# Substitutions in a nanobody against an HTH LytTR-type domain-containing protein

The target is an HTH LytTR-type domain-containing protein.

Target sequence: MNHFSLSQHPGVHIGAHTRVQITEIVYCEGDRNYTHVHFVRRPKLTLSVTMRVLHERLGEQGFLRISRSAVVNLDYIAHYDSRQVILRNGLALPIARRRRKQVQSALESIF

Starting nanobody, numbered sequentially along the chain: QVQLQESGGGLVQPGGSLRLSCAASGTTKGFKAAGWYRQAPGKERELVASIGVLGIKIYAESVEGRFTISRDNVKNTLYLQMNSLKPEDTAMYYCRDEWRQSWGQGTQVTVSS

All structures and effects on binding here are computed predictions, not measurements.

## Step 1: A33→G and I58→R

The predicted binding outlook for this pair is strongly negative. In the starting binder, A33 in CDR1 rests against target A78, while I58 in CDR2 lies against target Y76 and R88. The variant has no reliable pose. An arginine might be repelled by target R88, and glycine gives up a packing methyl group, but their effects cannot be separated. The starting design stays as the template, the best design so far on which each step builds.

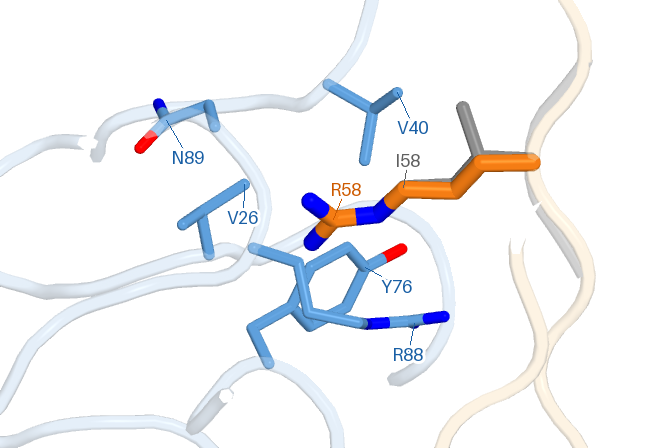
I58→R laid onto the earlier pose, with the old side chain gray, the new one orange, and target residues including V40, Y76 and R88 blue. In every panel, a dashed line is a polar contact in that particular model; the text goes by what most predictions agree on, which may be fewer bonds.

## Step 2: A33→Y and I56→K

Relative to the template, these substitutions make the predicted interaction much weaker. Binder I56 in CDR2 normally nestles against target T23, D75 and Y76, with its backbone hydrogen bonded to D75 and R88. The variant cannot be placed with confidence. Tyrosine may be too large for the space beside target A78, or lysine may replace the isoleucine's packing poorly. Neither is kept.

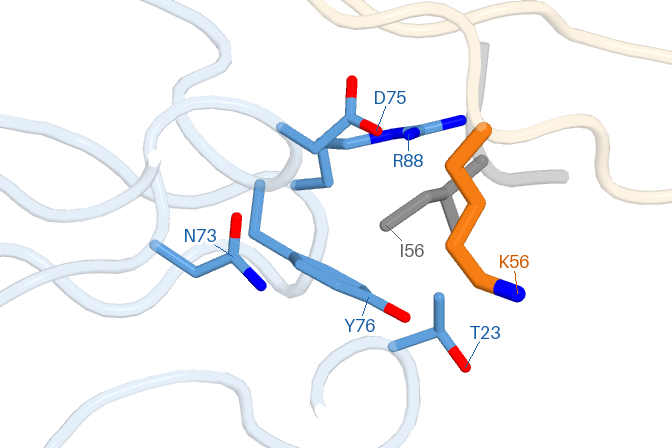
I56→K with target T23, D75, Y76 and R88.

## Step 3: E98→I

E98→I weakens predicted binding to the target. Both glutamate and isoleucine at this CDR3 position touch target A78, so the more hydrophobic side chain finds no new partner. Elsewhere, binder A33 loses its contact with target A78, while binder I58 picks up target V40. The branched isoleucine may disturb how the loops share the surface around target A78. The template keeps E98.

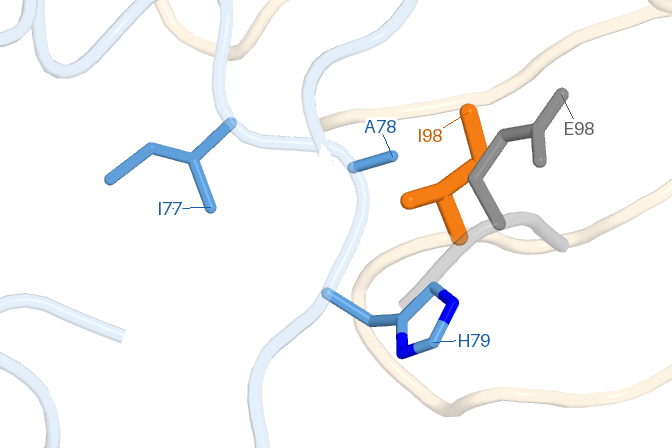
E98→I beside target I77, A78 and H79.

## Step 4: A33→T

The A33→T form of the binder is predicted to grip the target more tightly. Threonine keeps alanine's contact with target A78, reaches target R88, and hydrogen bonds to the backbone of target I77. Binder I58 also gains contact with target V40. The likely advantage is a side chain small enough to fit that also carries a hydroxyl for an available backbone group. T33 goes into the template.

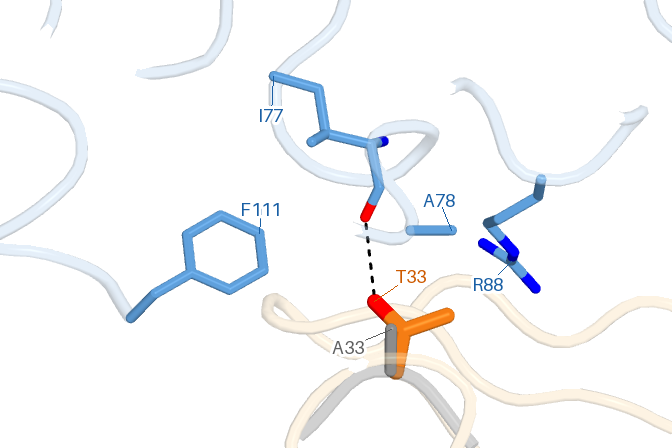
A33→T among target I77, A78, R88 and F111.

## Step 5: G55→H

Binding after G55→H is predicted to be weaker. This CDR2 residue hydrogen bonds to target D75 through its backbone, and histidine keeps that bond without adding a side-chain contact. Over in CDR3, binder Q101 loses its hydrogen bond to target H79. Glycine allows backbone angles that other residues find costly, so loop strain is a possible cause. G55 stays.

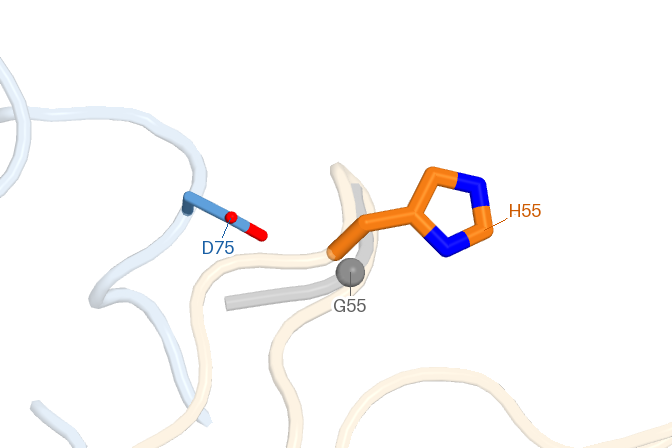
G55→H next to target D75.

## Step 6: W99→I

The W99→I substitution boosts predicted affinity. In the template, this CDR3 tryptophan spreads across target H79, Y80 and F111. Isoleucine keeps only the F111 packing, but its backbone hydrogen bonds to target H79 and to the backbone of A78, the latter a bond also seen in the starting design.

Binder V53 gains contact with target L74, although binder I58 leaves target V40 and the backbone of binder Y59 loses its bond to target R41. A smaller side chain plausibly lets CDR3 settle better against the target strand. I99 is carried forward.

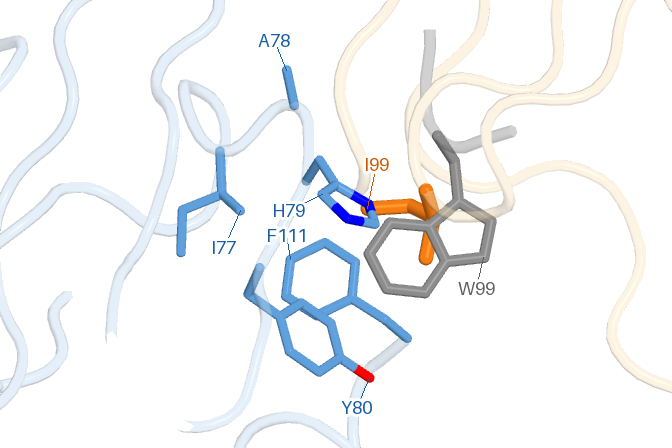
W99→I with target A78, H79, Y80 and F111.

## Step 7: G52→K

For G52→K, the computed binding outlook is strongly negative. Binder G52 in CDR2 only grazes target D75 and R88, and the lysine variant yields no trustworthy pose. Lysine could in principle pair with the aspartate, but there is probably too little room where the loop backbone runs so close to the target. The template is unchanged.

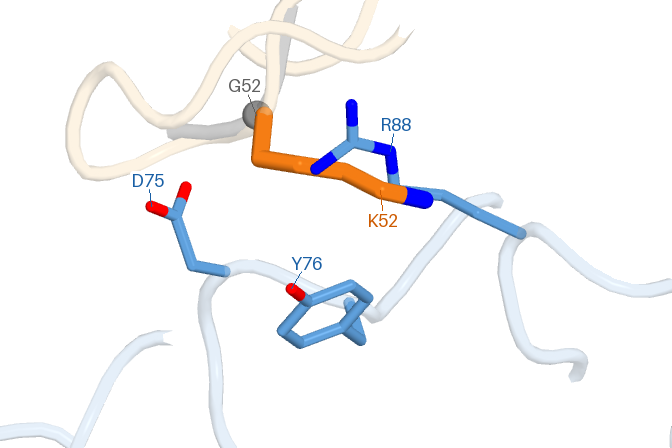
G52→K laid onto the earlier pose, near target D75, Y76 and R88.

## Step 8: G52→V and I56→L

Compared with the template, this pair makes the modelled interaction far weaker. With no dependable pose, there is no telling whether leucine can reproduce the packing of binder I56 on target T23, D75 and Y76. Crowding by valine at binder position 52 would agree with step 7, but the leucine could contribute too. Both are dropped.

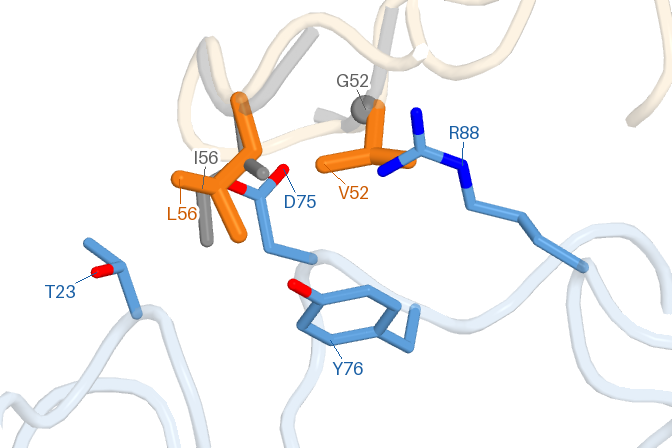
G52→V and I56→L laid onto the earlier pose, with target T23, D75, Y76 and R88.

## Step 9: I56→T and I58→L

Together, I56→T and I58→L strengthen predicted binding. Binder T56 retains the contact with target T23 and its own backbone's bonds to target D75 and R88, while trading packing on D75 and Y76 for a side-chain hydrogen bond to D75. Binder L58 covers target Y76 and R88 as isoleucine did, and binder framework residue E64 gains contact with target M1.

A hydroxyl is a natural partner for a carboxylate, which may explain the gain, though neither substitution is tested alone. Both enter the template.

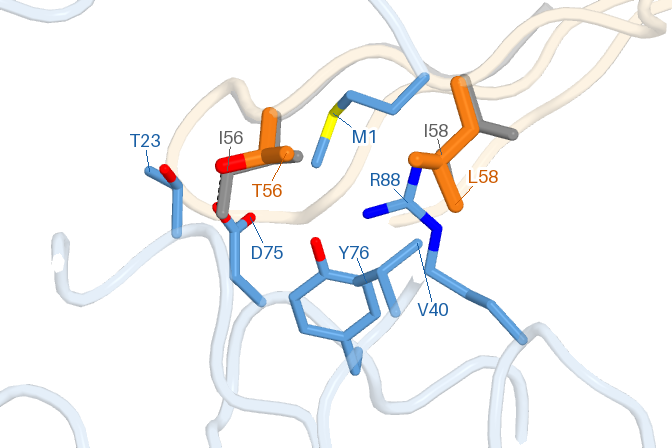
I56→T and I58→L with target M1, T23, D75, Y76 and R88.

## Step 10: K32→W

The K32→W binder is expected to hold the target less tightly. Lysine at this CDR1 position already leans on target F111, and tryptophan meets the same residue without finding another. Meanwhile, binder T33 loses its packing on target I77, and binder E64 leaves target M1. The bulky ring may nudge its neighbour T33 out of its best position. K32 remains.

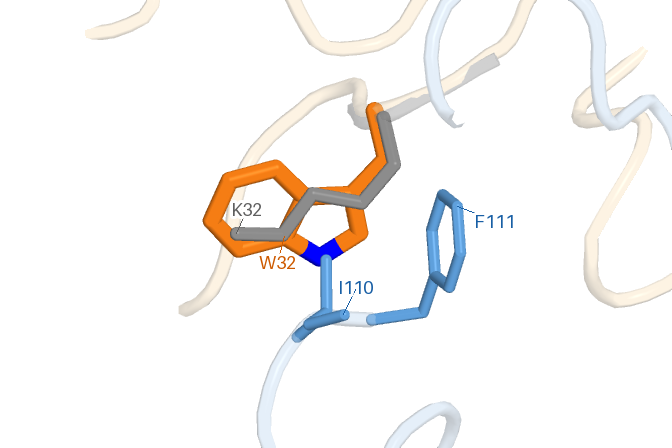
K32→W beside target I110 and F111.

## Step 11: L54→N

Predicted binding after L54→N is about the same. Like leucine, asparagine at this CDR2 position sits against target D75 and hydrogen bonds to it through the backbone. Binder K29 gains packing on target F111, while binder E64 loses target M1. The position apparently does not need a hydrophobic side chain, but with no clear gain the template keeps L54.

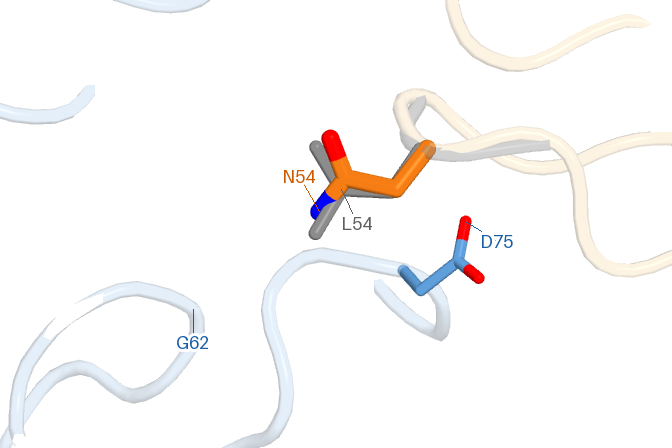
L54→N near target G62 and D75.

## Step 12: L58→Y and I99→W

These substitutions severely compromise predicted affinity. Tyrosine at binder position 58 gives up leucine's packing on target Y76 and R88 and merely brushes target R41. Binder W99 again covers target H79, Y80 and F111, but lacks the backbone hydrogen bonds that I99 makes to A78 and H79.

The losses spread to binder K29's bond with target F111, binder T33's packing on target I77, and binder S50's backbone bond with target R88. Step 6 suggests the tryptophan bears some of the cost, but the tyrosine's share is unknown. Neither is kept.

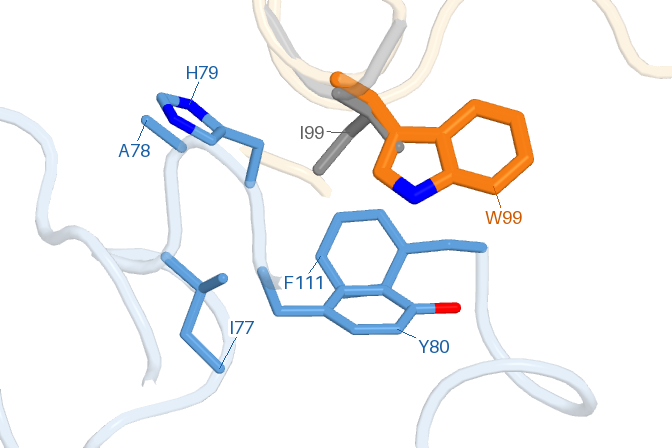
I99→W with target A78, H79, Y80 and F111.

## Step 13: I99→V

The predicted outlook for I99→V is neutral. Valine preserves the backbone hydrogen bonds to target A78 and H79 and still reaches target F111. Binder K29 adds packing on that phenylalanine, and binder E64 loses target M1. A compact, branched hydrophobic residue seems sufficient here, with isoleucine's extra carbon adding little. The template retains I99.

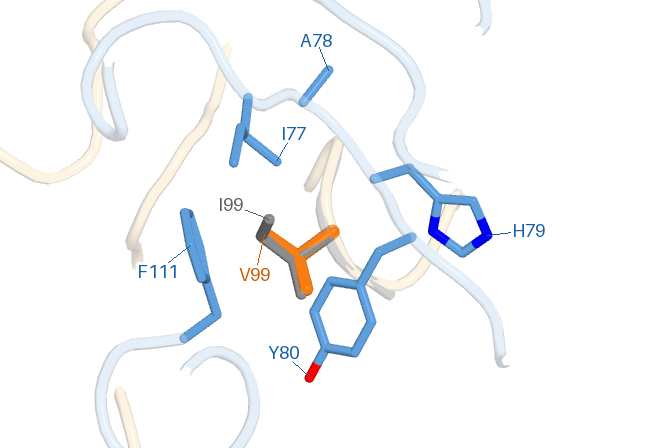
I99→V alongside target A78, H79 and F111.

## Step 14: K32→R

Relative to the template, K32→R makes the computed interaction neither stronger nor weaker. Arginine keeps the contact with target F111 and adds a hydrogen bond to the backbone of target I110, while binder E64 loses target M1. The new bond may bring little because it replaces similar bonds to water. K32 stays.

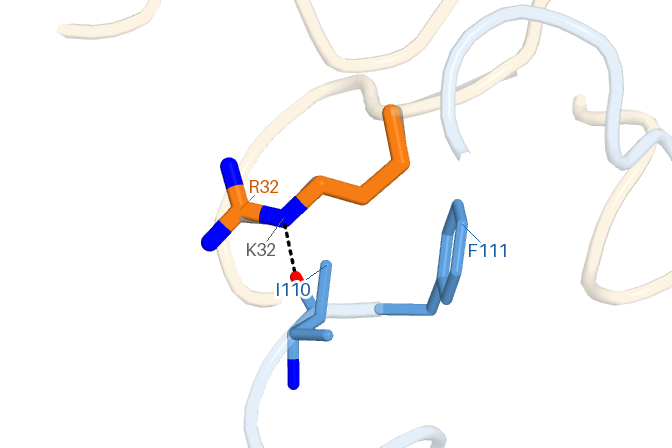
K32→R beside target I110 and F111.

## Step 15: I51→P and L54→I

This pair greatly weakens predicted binding. In the template, binder I51 has only a glancing contact with target R88, while binder L54 packs against and bonds to target D75. No convincing pose emerges for the variant. Proline removes a backbone NH and could distort the start of CDR2, while isoleucine adds branching near the backbone. Either could matter, and neither is carried forward.

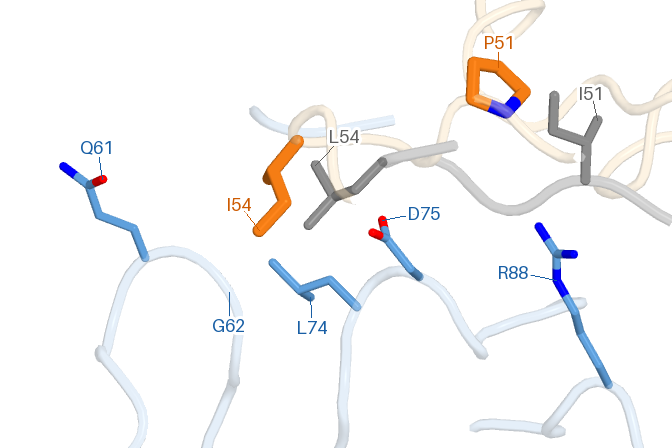
I51→P and L54→I with target G62, L74, D75 and R88.

## Step 16: T33→I

The T33→I form is predicted to grip the target far less tightly. Isoleucine still touches target I77 and A78 and exchanges R88 for F111, but it has no hydroxyl to bond with the I77 backbone. Binder I99 also loses its backbone pairing with target A78.

New contacts do appear, from binder K32, L58 and I99 to target I110, F4 and Y80 respectively. Their failure to compensate suggests that hydrogen bonding along the target backbone matters more here than extra hydrophobic contact. T33 is retained.

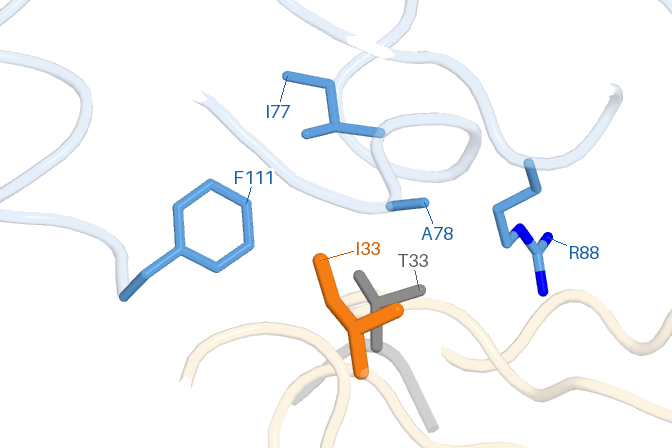
T33→I among target I77, A78, R88 and F111.

## Step 17: L54→T

Binding after L54→T is expected to be weaker. Threonine keeps the backbone bond to target D75 and replaces leucine's packing there with a side-chain hydrogen bond. Binder K29 also gains packing on target F111, so the contacts alone do not explain the decline. Since polar asparagine is tolerated, threonine's branching at the β-carbon may be what suits this loop poorly. L54 stays.

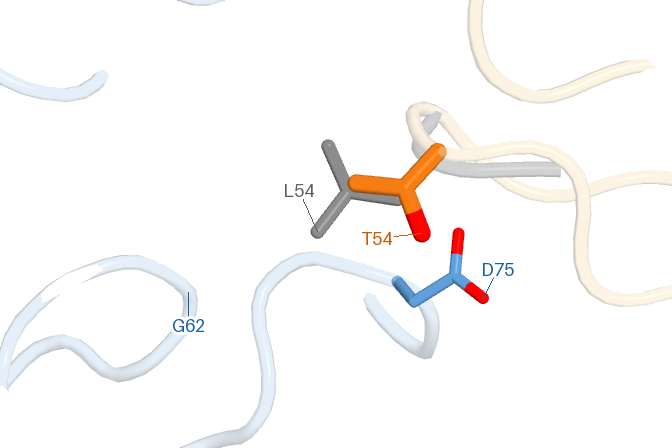
L54→T near target G62 and D75.

## Step 18: G52→Y

The G52→Y substitution sharply reduces predicted affinity. Tyrosine presses against target D75 and R88, which glycine hardly reaches, and binder I99 gains target Y80. However, binder T33 loses its hydrogen bond to target I77 along with its packing on I77 and R88. The ring seems to act as a wedge, making its own contacts at the expense of CDR1. The template keeps G52.

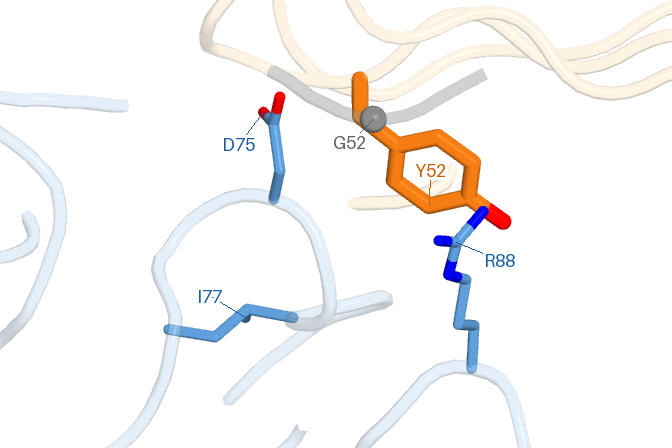
G52→Y with target D75, I77 and R88.

## Step 19: T33→N and G52→A

The modelled binding outlook for this pair is negative, and the pose shifts. Binder N33 bonds to the backbones of target L74 and I77 and touches F111, giving up threonine's packing on I77, A78 and R88. Binder A52 meets target D75, and binder K29, K32 and L54 add contacts with target F111, I110 and G62 respectively.

Against that, CDR2 loses backbone hydrogen bonds from S50 and T56 to target R88 and from G55 to target D75. Those losses probably outweigh the gains, though the shift cannot be assigned to either substitution. Neither is adopted.

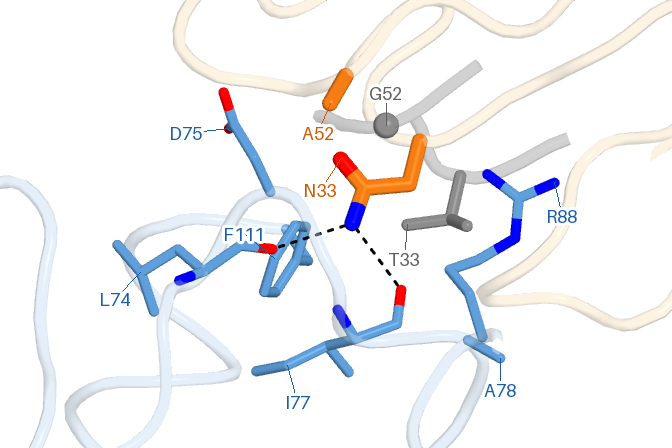
T33→N and G52→A with target L74, D75, I77, R88 and F111.

## The final design

The best design is the template from step 9, carrying A33→T, I56→T, I58→L and W99→I. It has a confidently modelled interface and is predicted to bind far better than the starting nanobody.

Final sequence: QVQLQESGGGLVQPGGSLRLSCAASGTTKGFKTAGWYRQAPGKERELVASIGVLGTKLYAESVEGRFTISRDNVKNTLYLQMNSLKPEDTAMYYCRDEIRQSWGQGTQVTVSS

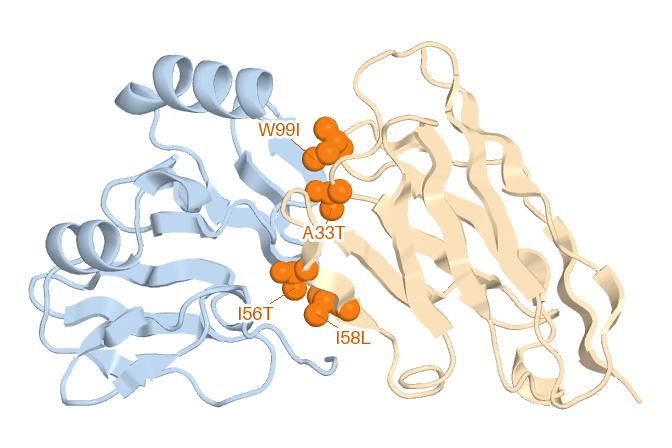
The whole final complex, with the target pale blue, the binder pale orange, and side chains that differ from the start as orange spheres.

## What this target wants from a binder

The predictions favor compact side chains that let the binder's backbone hydrogen bond to the target. CDR2 engages target D75 and R88 this way, and does best with glycine at binder positions 52 and 55. Binder T56 and L58 are favored as a pair, offering a hydroxyl to target D75 and hydrophobic packing to target Y76 and R88. Binder position 54 accepts leucine or asparagine.

At binder position 33, threonine is the best residue tried, combining close packing with a bond to the target I77 backbone. At binder position 99, isoleucine or valine reaches target F111 while allowing backbone bonds to target A78 and H79. Lysine or arginine suits binder position 32, and glutamate fares better than isoleucine at 98.

On the binder, the predictions argue against tryptophan at 32 or 99, isoleucine at 33, replacing either CDR2 glycine, and probably β-branching at 54. Added contacts tend not to pay off when they cost the hydrogen bonds to target D75, I77, A78 and R88.